A protein surface made of short helices and loops poses an awkward chemical problem. Nonpolar side chains lie among charged ones and exposed backbone, and a binder has to displace water without leaving polar groups stranded. The target here was a predicted Zn-dependent protease from Verrucomicrobiales, with a minimal metalloprotease (MMP)-like domain, and the binder was a 121-residue nanobody.

Target sequence: MASRDASLDAVADAVIRTTLHSLPEPVRVAAESCVIEAVNLTDCLAAGEALEDDLLGLFEGAALTEAEPESPLQLPRIRLFIDNLWEFAERDTSRFRDEVRITLLHELGHYLGYNEDEIAHRGLE

Starting nanobody: EVQLVESGGRLVRTGGSLRLSCAASGDLLSFFLVGWFRQAPGKEREVVAEILIIVGVTWHADFVKGRFTISRDNAKNTVYLQMNSLKPEDTAVYYCAAGDEFSSREEYRHWGQGTQVTVSS

All structures and outcomes below were predicted by a model, and none came from an experiment. Numbering is sequential along each chain and follows no antibody scheme. Each step edited the template, meaning the best design up to that point.

## Step 1: S104I

From what the model said, S104I likely had no effect on binding. The binder's Ser104, in CDR3, had only grazed target Ser22 and Pro24, whereas isoleucine reached target Arg101 and Leu105. The added nonpolar contact brought no evident benefit, and the starting design remained the template.

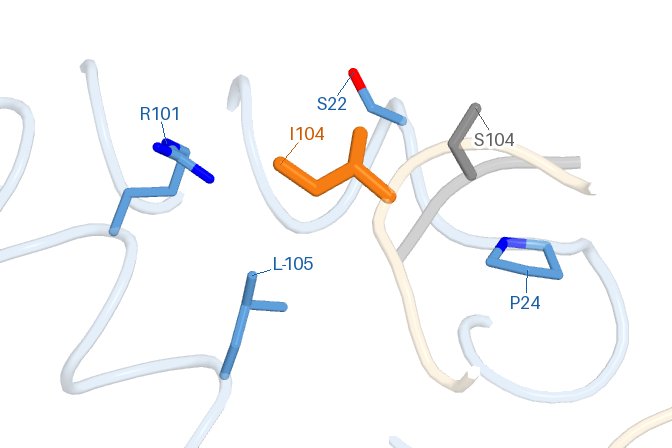
S104I, with the old side chain in gray, the new one in orange, and target Ser22, Pro24, Arg101 and Leu105 in blue. Throughout, dashed lines are the polar contacts of just the one model drawn; some don't hold up in repeat predictions, and the text doesn't count them.

## Step 2: D100Y

So, D100Y versus the template: the two were predicted to bind about the same. Asp100 in CDR3 had made a backbone hydrogen bond to target Arg122, and tyrosine kept it. A main-chain bond can survive a very different side chain, which may explain the tolerance. The edit was not kept.

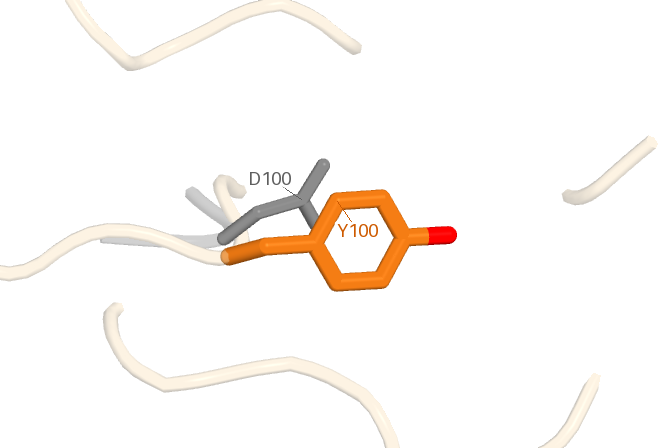
D100Y, with no target residue close enough to be drawn.

## Step 3: L29Y and D100Y

Against this target, the L29Y/D100Y variant was modelled as about as good a binder as the template. Leu29 in CDR1 had no consistent partner, and both new tyrosines merely brushed target Arg122. Even the backbone bond from binder position 100 seemed dispensable. Neither edit went forward.

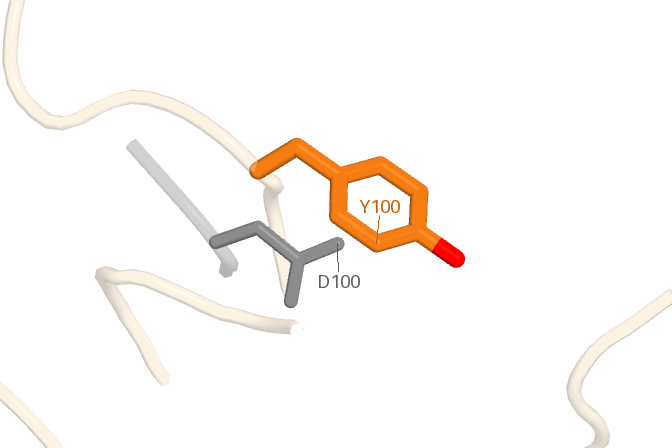
The D100Y edit of this pair, with no target residue near enough to show.

## Step 4: F32P and L33F

With F32P and L33F made together, binding was expected to be compromised. In CDR1, Phe32 had rested against target Tyr114 and Arg122, and Leu33 against target Pro24. The variant could not be placed reliably on the target. Proline removes an aromatic ring and restricts the backbone, while phenylalanine adds bulk, so either could have been responsible. Both were discarded.

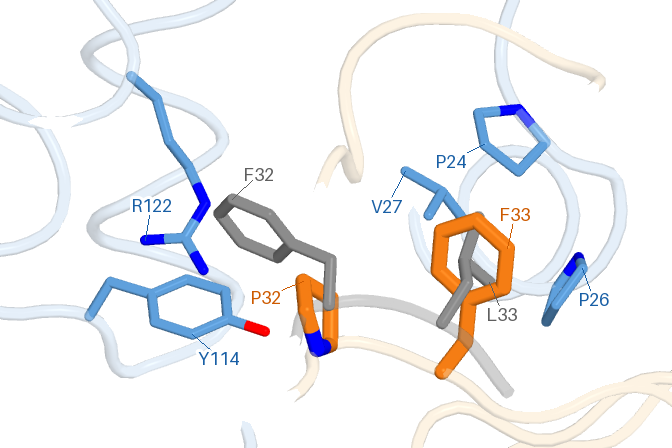
F32P and L33F beside target Pro24, Pro26, Val27, Tyr114 and Arg122.

## Step 5: R105T

The computed verdict on R105T was affinity-neutral. The binder's Arg105, in CDR3, had only skimmed target Ser22 and Pro24, and threonine found no lasting contact. Apparently the arginine had contributed little that could be lost. The template stayed as it was.

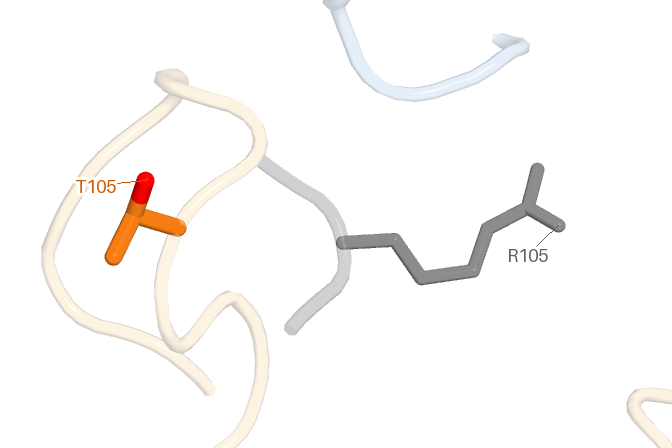
R105T, with the old binder laid onto the new pose and no target residue close enough to draw.

## Step 6: L33V and L52Y

The L33V/L52Y variant was predicted to bind far less strongly. Binder Leu33 had covered target Pro24, while Leu52 in CDR2 lay against target Pro26 and Val27. No trustworthy arrangement emerged after the edits. Shortening one leucine and enlarging the other plausibly spoiled a close nonpolar fit, though their effects could not be separated. Both edits were dropped.

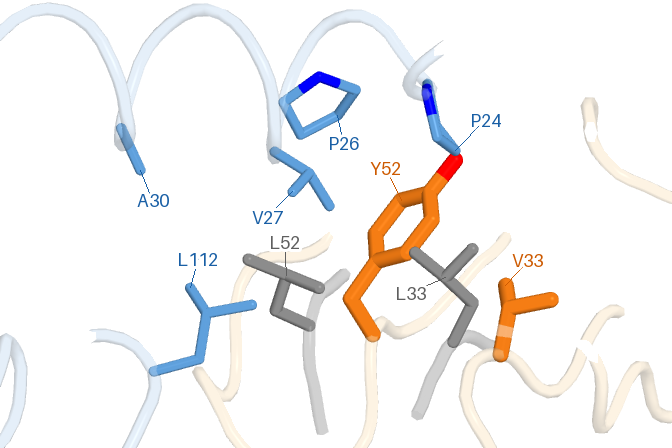
L33V and L52Y near target Pro24, Pro26, Val27, Ala30 and Leu112.

## Step 7: F102L

According to the model, F102L likely diminished binding by a wide margin. Phe102 in CDR3 had sat in a hydrophobic hollow lined by target Val27, Leu105, Leu108, Gly109, Leu112 and Leu124. With leucine, the binder's placement became uncertain. Since leucine is also greasy, the site seemed to need something more, perhaps the reach and flat face of the ring. Phenylalanine stayed.

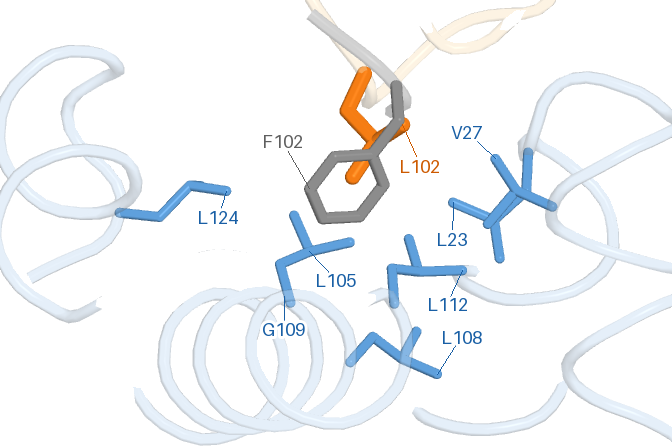
F102L among target Leu23, Val27, Leu105, Leu108, Gly109, Leu112 and Leu124.

## Step 8: L52R and R105S

Set against the template, the L52R/R105S variant was predicted to bind far more weakly. Binder Leu52 had been seated on target Pro26 and Val27, and the variant had no convincing docked position. Putting a charge against that nonpolar patch was the likelier cause, because binder Arg105 had already proved replaceable by threonine. Neither edit was tested alone, and neither was kept.

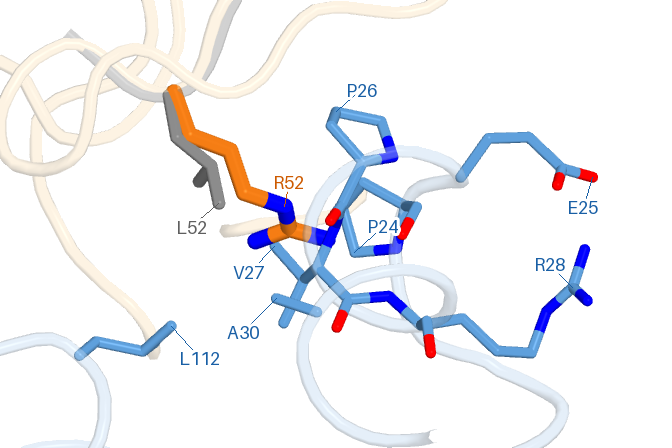
L52R, with the variant laid onto the earlier design's pose, near target residues including Pro26, Val27 and Arg28.

## Step 9: L52Y and R105Y

For this target, L52Y with R105Y gave a far worse predicted binder than the template. Again the model could not settle on a complex, and the pair was rejected. Every variant replacing binder Leu52 had now fared very badly, whatever the accompanying edit. That suggested the spot over target Pro26 and Val27 suited a moderately sized aliphatic side chain better than a larger, more polar one.

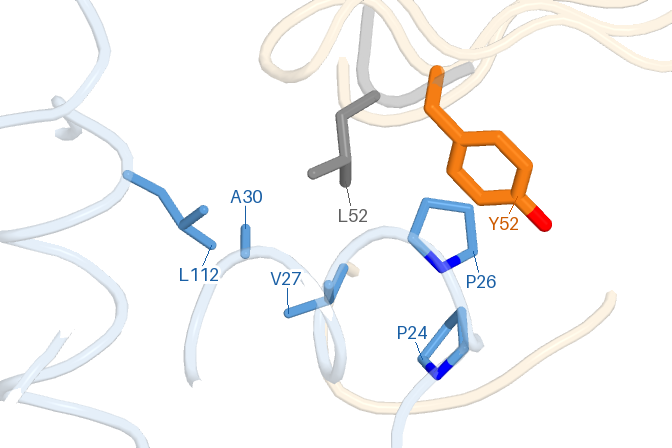
L52Y beside target Pro24, Pro26, Val27, Ala30 and Leu112.

## Step 10: I54R and D100N

Once I54R and D100N were made, binding was expected to be greatly improved. Ile54 in CDR2 had simply leaned on target Tyr114. Arginine preserved that contact, hydrogen-bonded to the backbone of target Gly113 and formed a salt bridge with target Glu118. Its hydrocarbon stem and charged tip suit a place where an aromatic ring adjoins polar groups.

Binder Asn100 only grazed target Arg122, so the arginine looked like the main contributor, although no variant isolated it. Both edits entered the template.

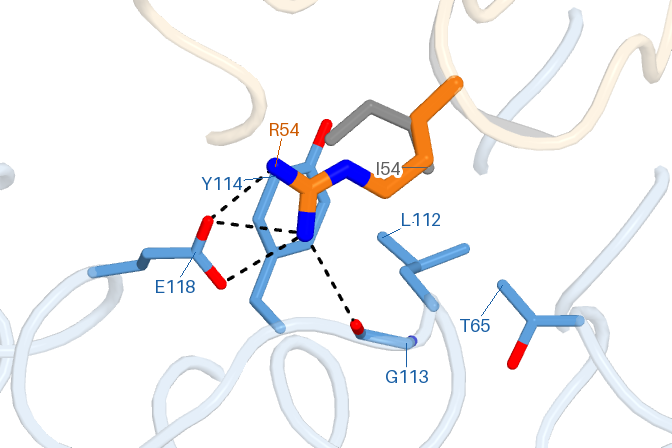
I54R with target Thr65, Leu112, Gly113, Tyr114 and Glu118.

## Step 11: S104E

The prediction for S104E was affinity-neutral. Where binder Ser104 had hardly met the target, glutamate lay against target Ser22 and Arg101 and formed a salt bridge with the latter. An exposed ion pair may only repay the cost of shedding water. As with isoleucine here, extra contact brought no advantage, and serine was retained.

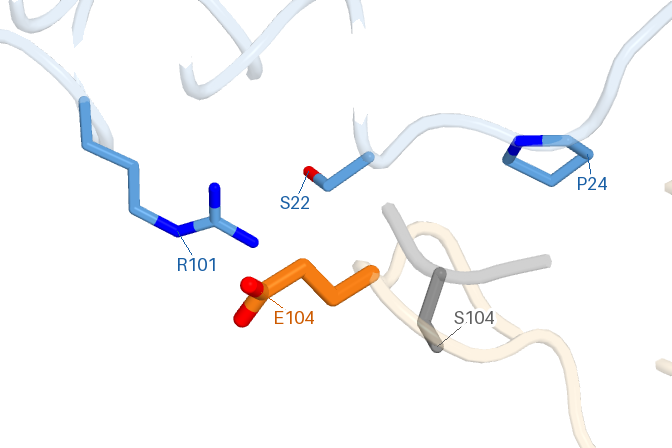
S104E near target Ser22, Pro24 and Arg101.

## Step 12: S103D and R105K

The S103D/R105K variant probably bound more strongly, as modelled. In CDR3, Asp103 kept the serine's contact with target Leu105 and added a salt bridge to target Arg101. Binder Arg105 had only brushed target Ser22, but lysine settled against target Ser22 and Leu23, hydrogen-bonded to the backbone of target His21 and paired with target Glu25.

Each new side chain thus met an opposite charge, which could explain the gain without showing which edit mattered. This variant became the template.

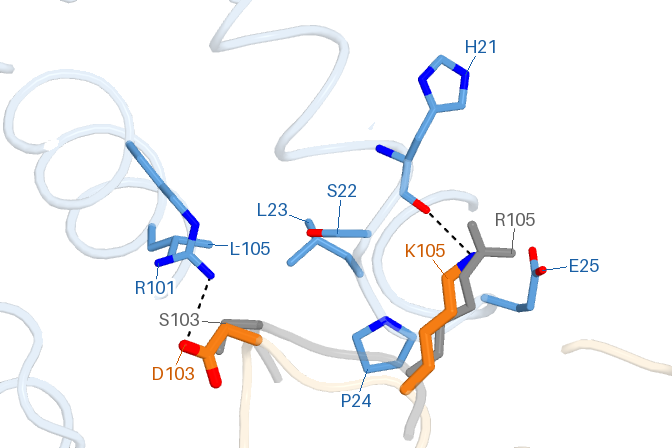
S103D and R105K with target His21 through Glu25, Arg101 and Leu105.

## Step 13: V57D

Going by the model, V57D likely weakened binding severely. Val57 in CDR2 had nestled against target Pro26, Val29 and Ala30, whereas aspartate made only glancing contact with target Pro26, Ala30 and Leu64. A carboxylate is costly to dehydrate, and this nonpolar patch presumably offered nothing in return. Valine was kept.

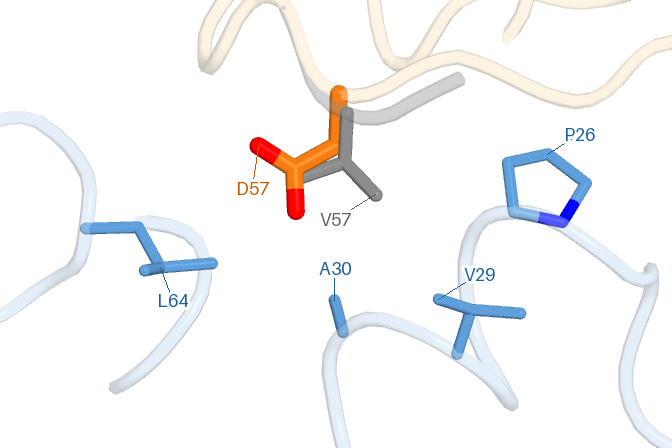
V57D beside target Pro26, Val29, Ala30 and Leu64.

## Step 14: K105Y

So, K105Y versus the template: predicted binding was about equal. Tyrosine held no steady contact, giving up the lysine's hydrogen bond to target His21, its packing with Ser22 and Leu23, and its salt bridge to Glu25. Those interactions were apparently worth less than they looked, which pointed indirectly to S103D as the useful edit in step 12. Lysine remained in the template.

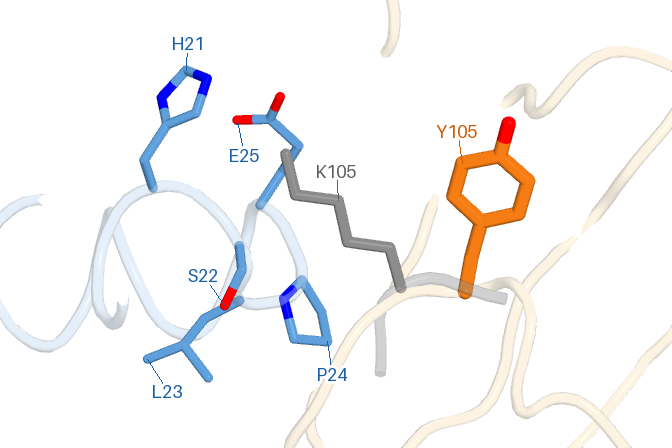
K105Y alongside target His21, Ser22, Leu23, Pro24 and Glu25.

## Step 15: W59N

Toward the target, the W59N variant was computed to be a worse binder than the template. Trp59 in CDR2 had lain across target Glu25 and Pro26. Asparagine still touched both, but binder Val57 lost target Val29, and binder Lys105 lost its hold on target His21 and Ser22. The broad indole may have covered more surface and steadied this side of the interface. The edit was set aside.

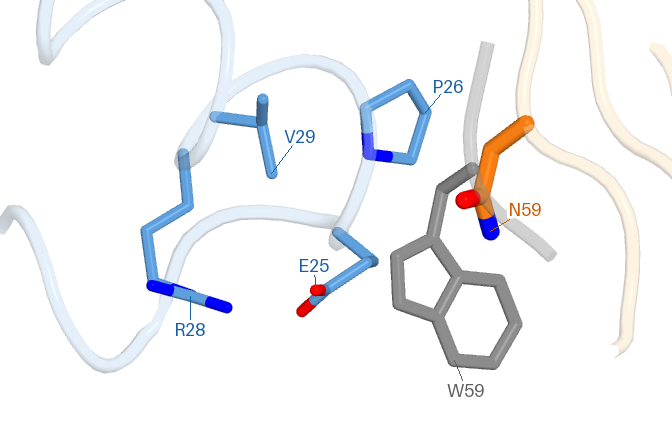
W59N near target Glu25, Pro26, Arg28 and Val29.

## Step 16: F102N

With F102N in place, binding was expected to suffer. In this template, binder Phe102 had contacted target Gly109, Tyr114, Arg122 and Leu124. Asparagine scarcely reached Arg122, and neighboring binder Asp103 lost target Arg101 and Leu105. As with leucine, a smaller side chain seemed unable to replace the ring, so it was retained. The milder loss here came on a different template and did not show that asparagine was preferable to leucine.

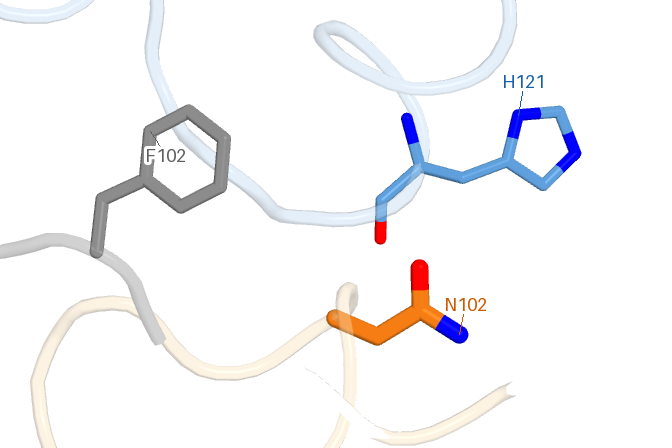
F102N, with the old binder laid onto the new pose and target His121 drawn.

## Step 17: L33F and R54T

The call on L33F with R54T was strongly affinity-reducing, by prediction. Binder Leu33 had touched target Pro24 and Pro26, and binder Arg54 had engaged target Thr65, Gly113, Tyr114 and Glu118. The variant yielded no dependable complex. Threonine is short and cannot form the salt bridge, but L33F had also appeared in the losing pair of step 4, so both remained suspects. Neither was adopted.

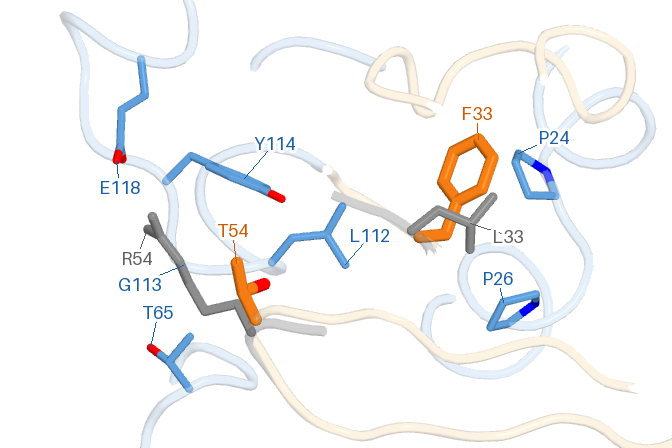
L33F and R54T with target residues including Pro24, Pro26, Gly113, Tyr114 and Glu118.

## Step 18: V55P

The V55P variant was predicted to bind more strongly. Val55 in CDR2 had touched target Leu64 and Leu112, and proline kept only Leu64, so the contacts did not explain the gain. Proline might have stiffened the loop next to binder Arg54 in a useful shape, but that was conjecture. The edit was carried forward.

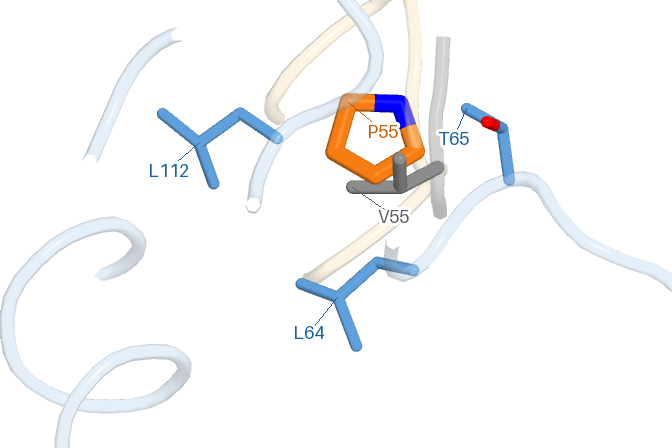
V55P beside target Leu64, Thr65 and Leu112.

## The final design

The best design overall carried I54R, V55P, D100N, S103D and R105K. It was predicted to bind far better than the starting nanobody, and its interface was modelled with confidence.

Final sequence: EVQLVESGGRLVRTGGSLRLSCAASGDLLSFFLVGWFRQAPGKEREVVAEILIRPGVTWHADFVKGRFTISRDNAKNTVYLQMNSLKPEDTAVYYCAAGNEFDSKEEYRHWGQGTQVTVSS

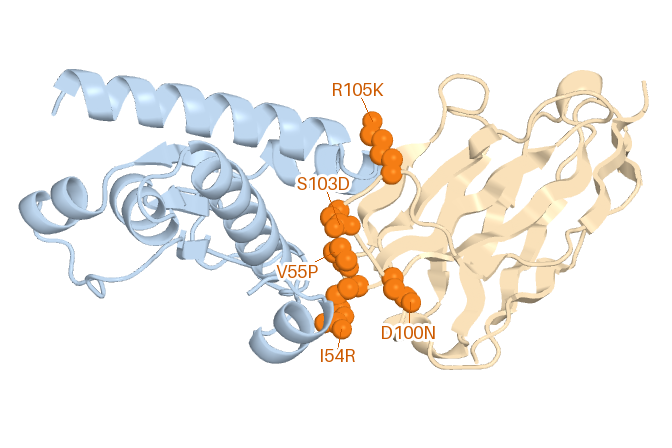
The whole final complex, with the target in pale blue, the binder in pale orange and the side chains that differ from the start as orange spheres.

## What this target wanted

The predictions favored a nonpolar core with matched charges around it. The binder's Leu33, Leu52, Val57 and Trp59 covered the target stretch from Pro24 to Ala30, which appeared to want aliphatic side chains at the first three positions and a broad aromatic at the last. Binder Phe32 lay against target Val27, Leu112 and Tyr114, while Phe102 supplied a ring for the hollow around target Leu105, Gly109 and Leu124.

Around that core, the favored binder had arginine at 54, reaching target Gly113 and Glu118, followed by proline at 55. Aspartate at 103 sat beside target Arg101, although the final model showed a backbone hydrogen bond there in place of the salt bridge. Both charged residues arrived in paired edits, so their credit remained an inference. Binder positions 29, 100, 104 and 105 tolerated quite different side chains.

The predictions argued against shrinking the binder's aromatics at 59 and 102 or putting an acid at 57. On the less direct evidence of paired edits, they also argued against bulk or charge at 52, disturbing Phe32 and Leu33, and giving up Arg54.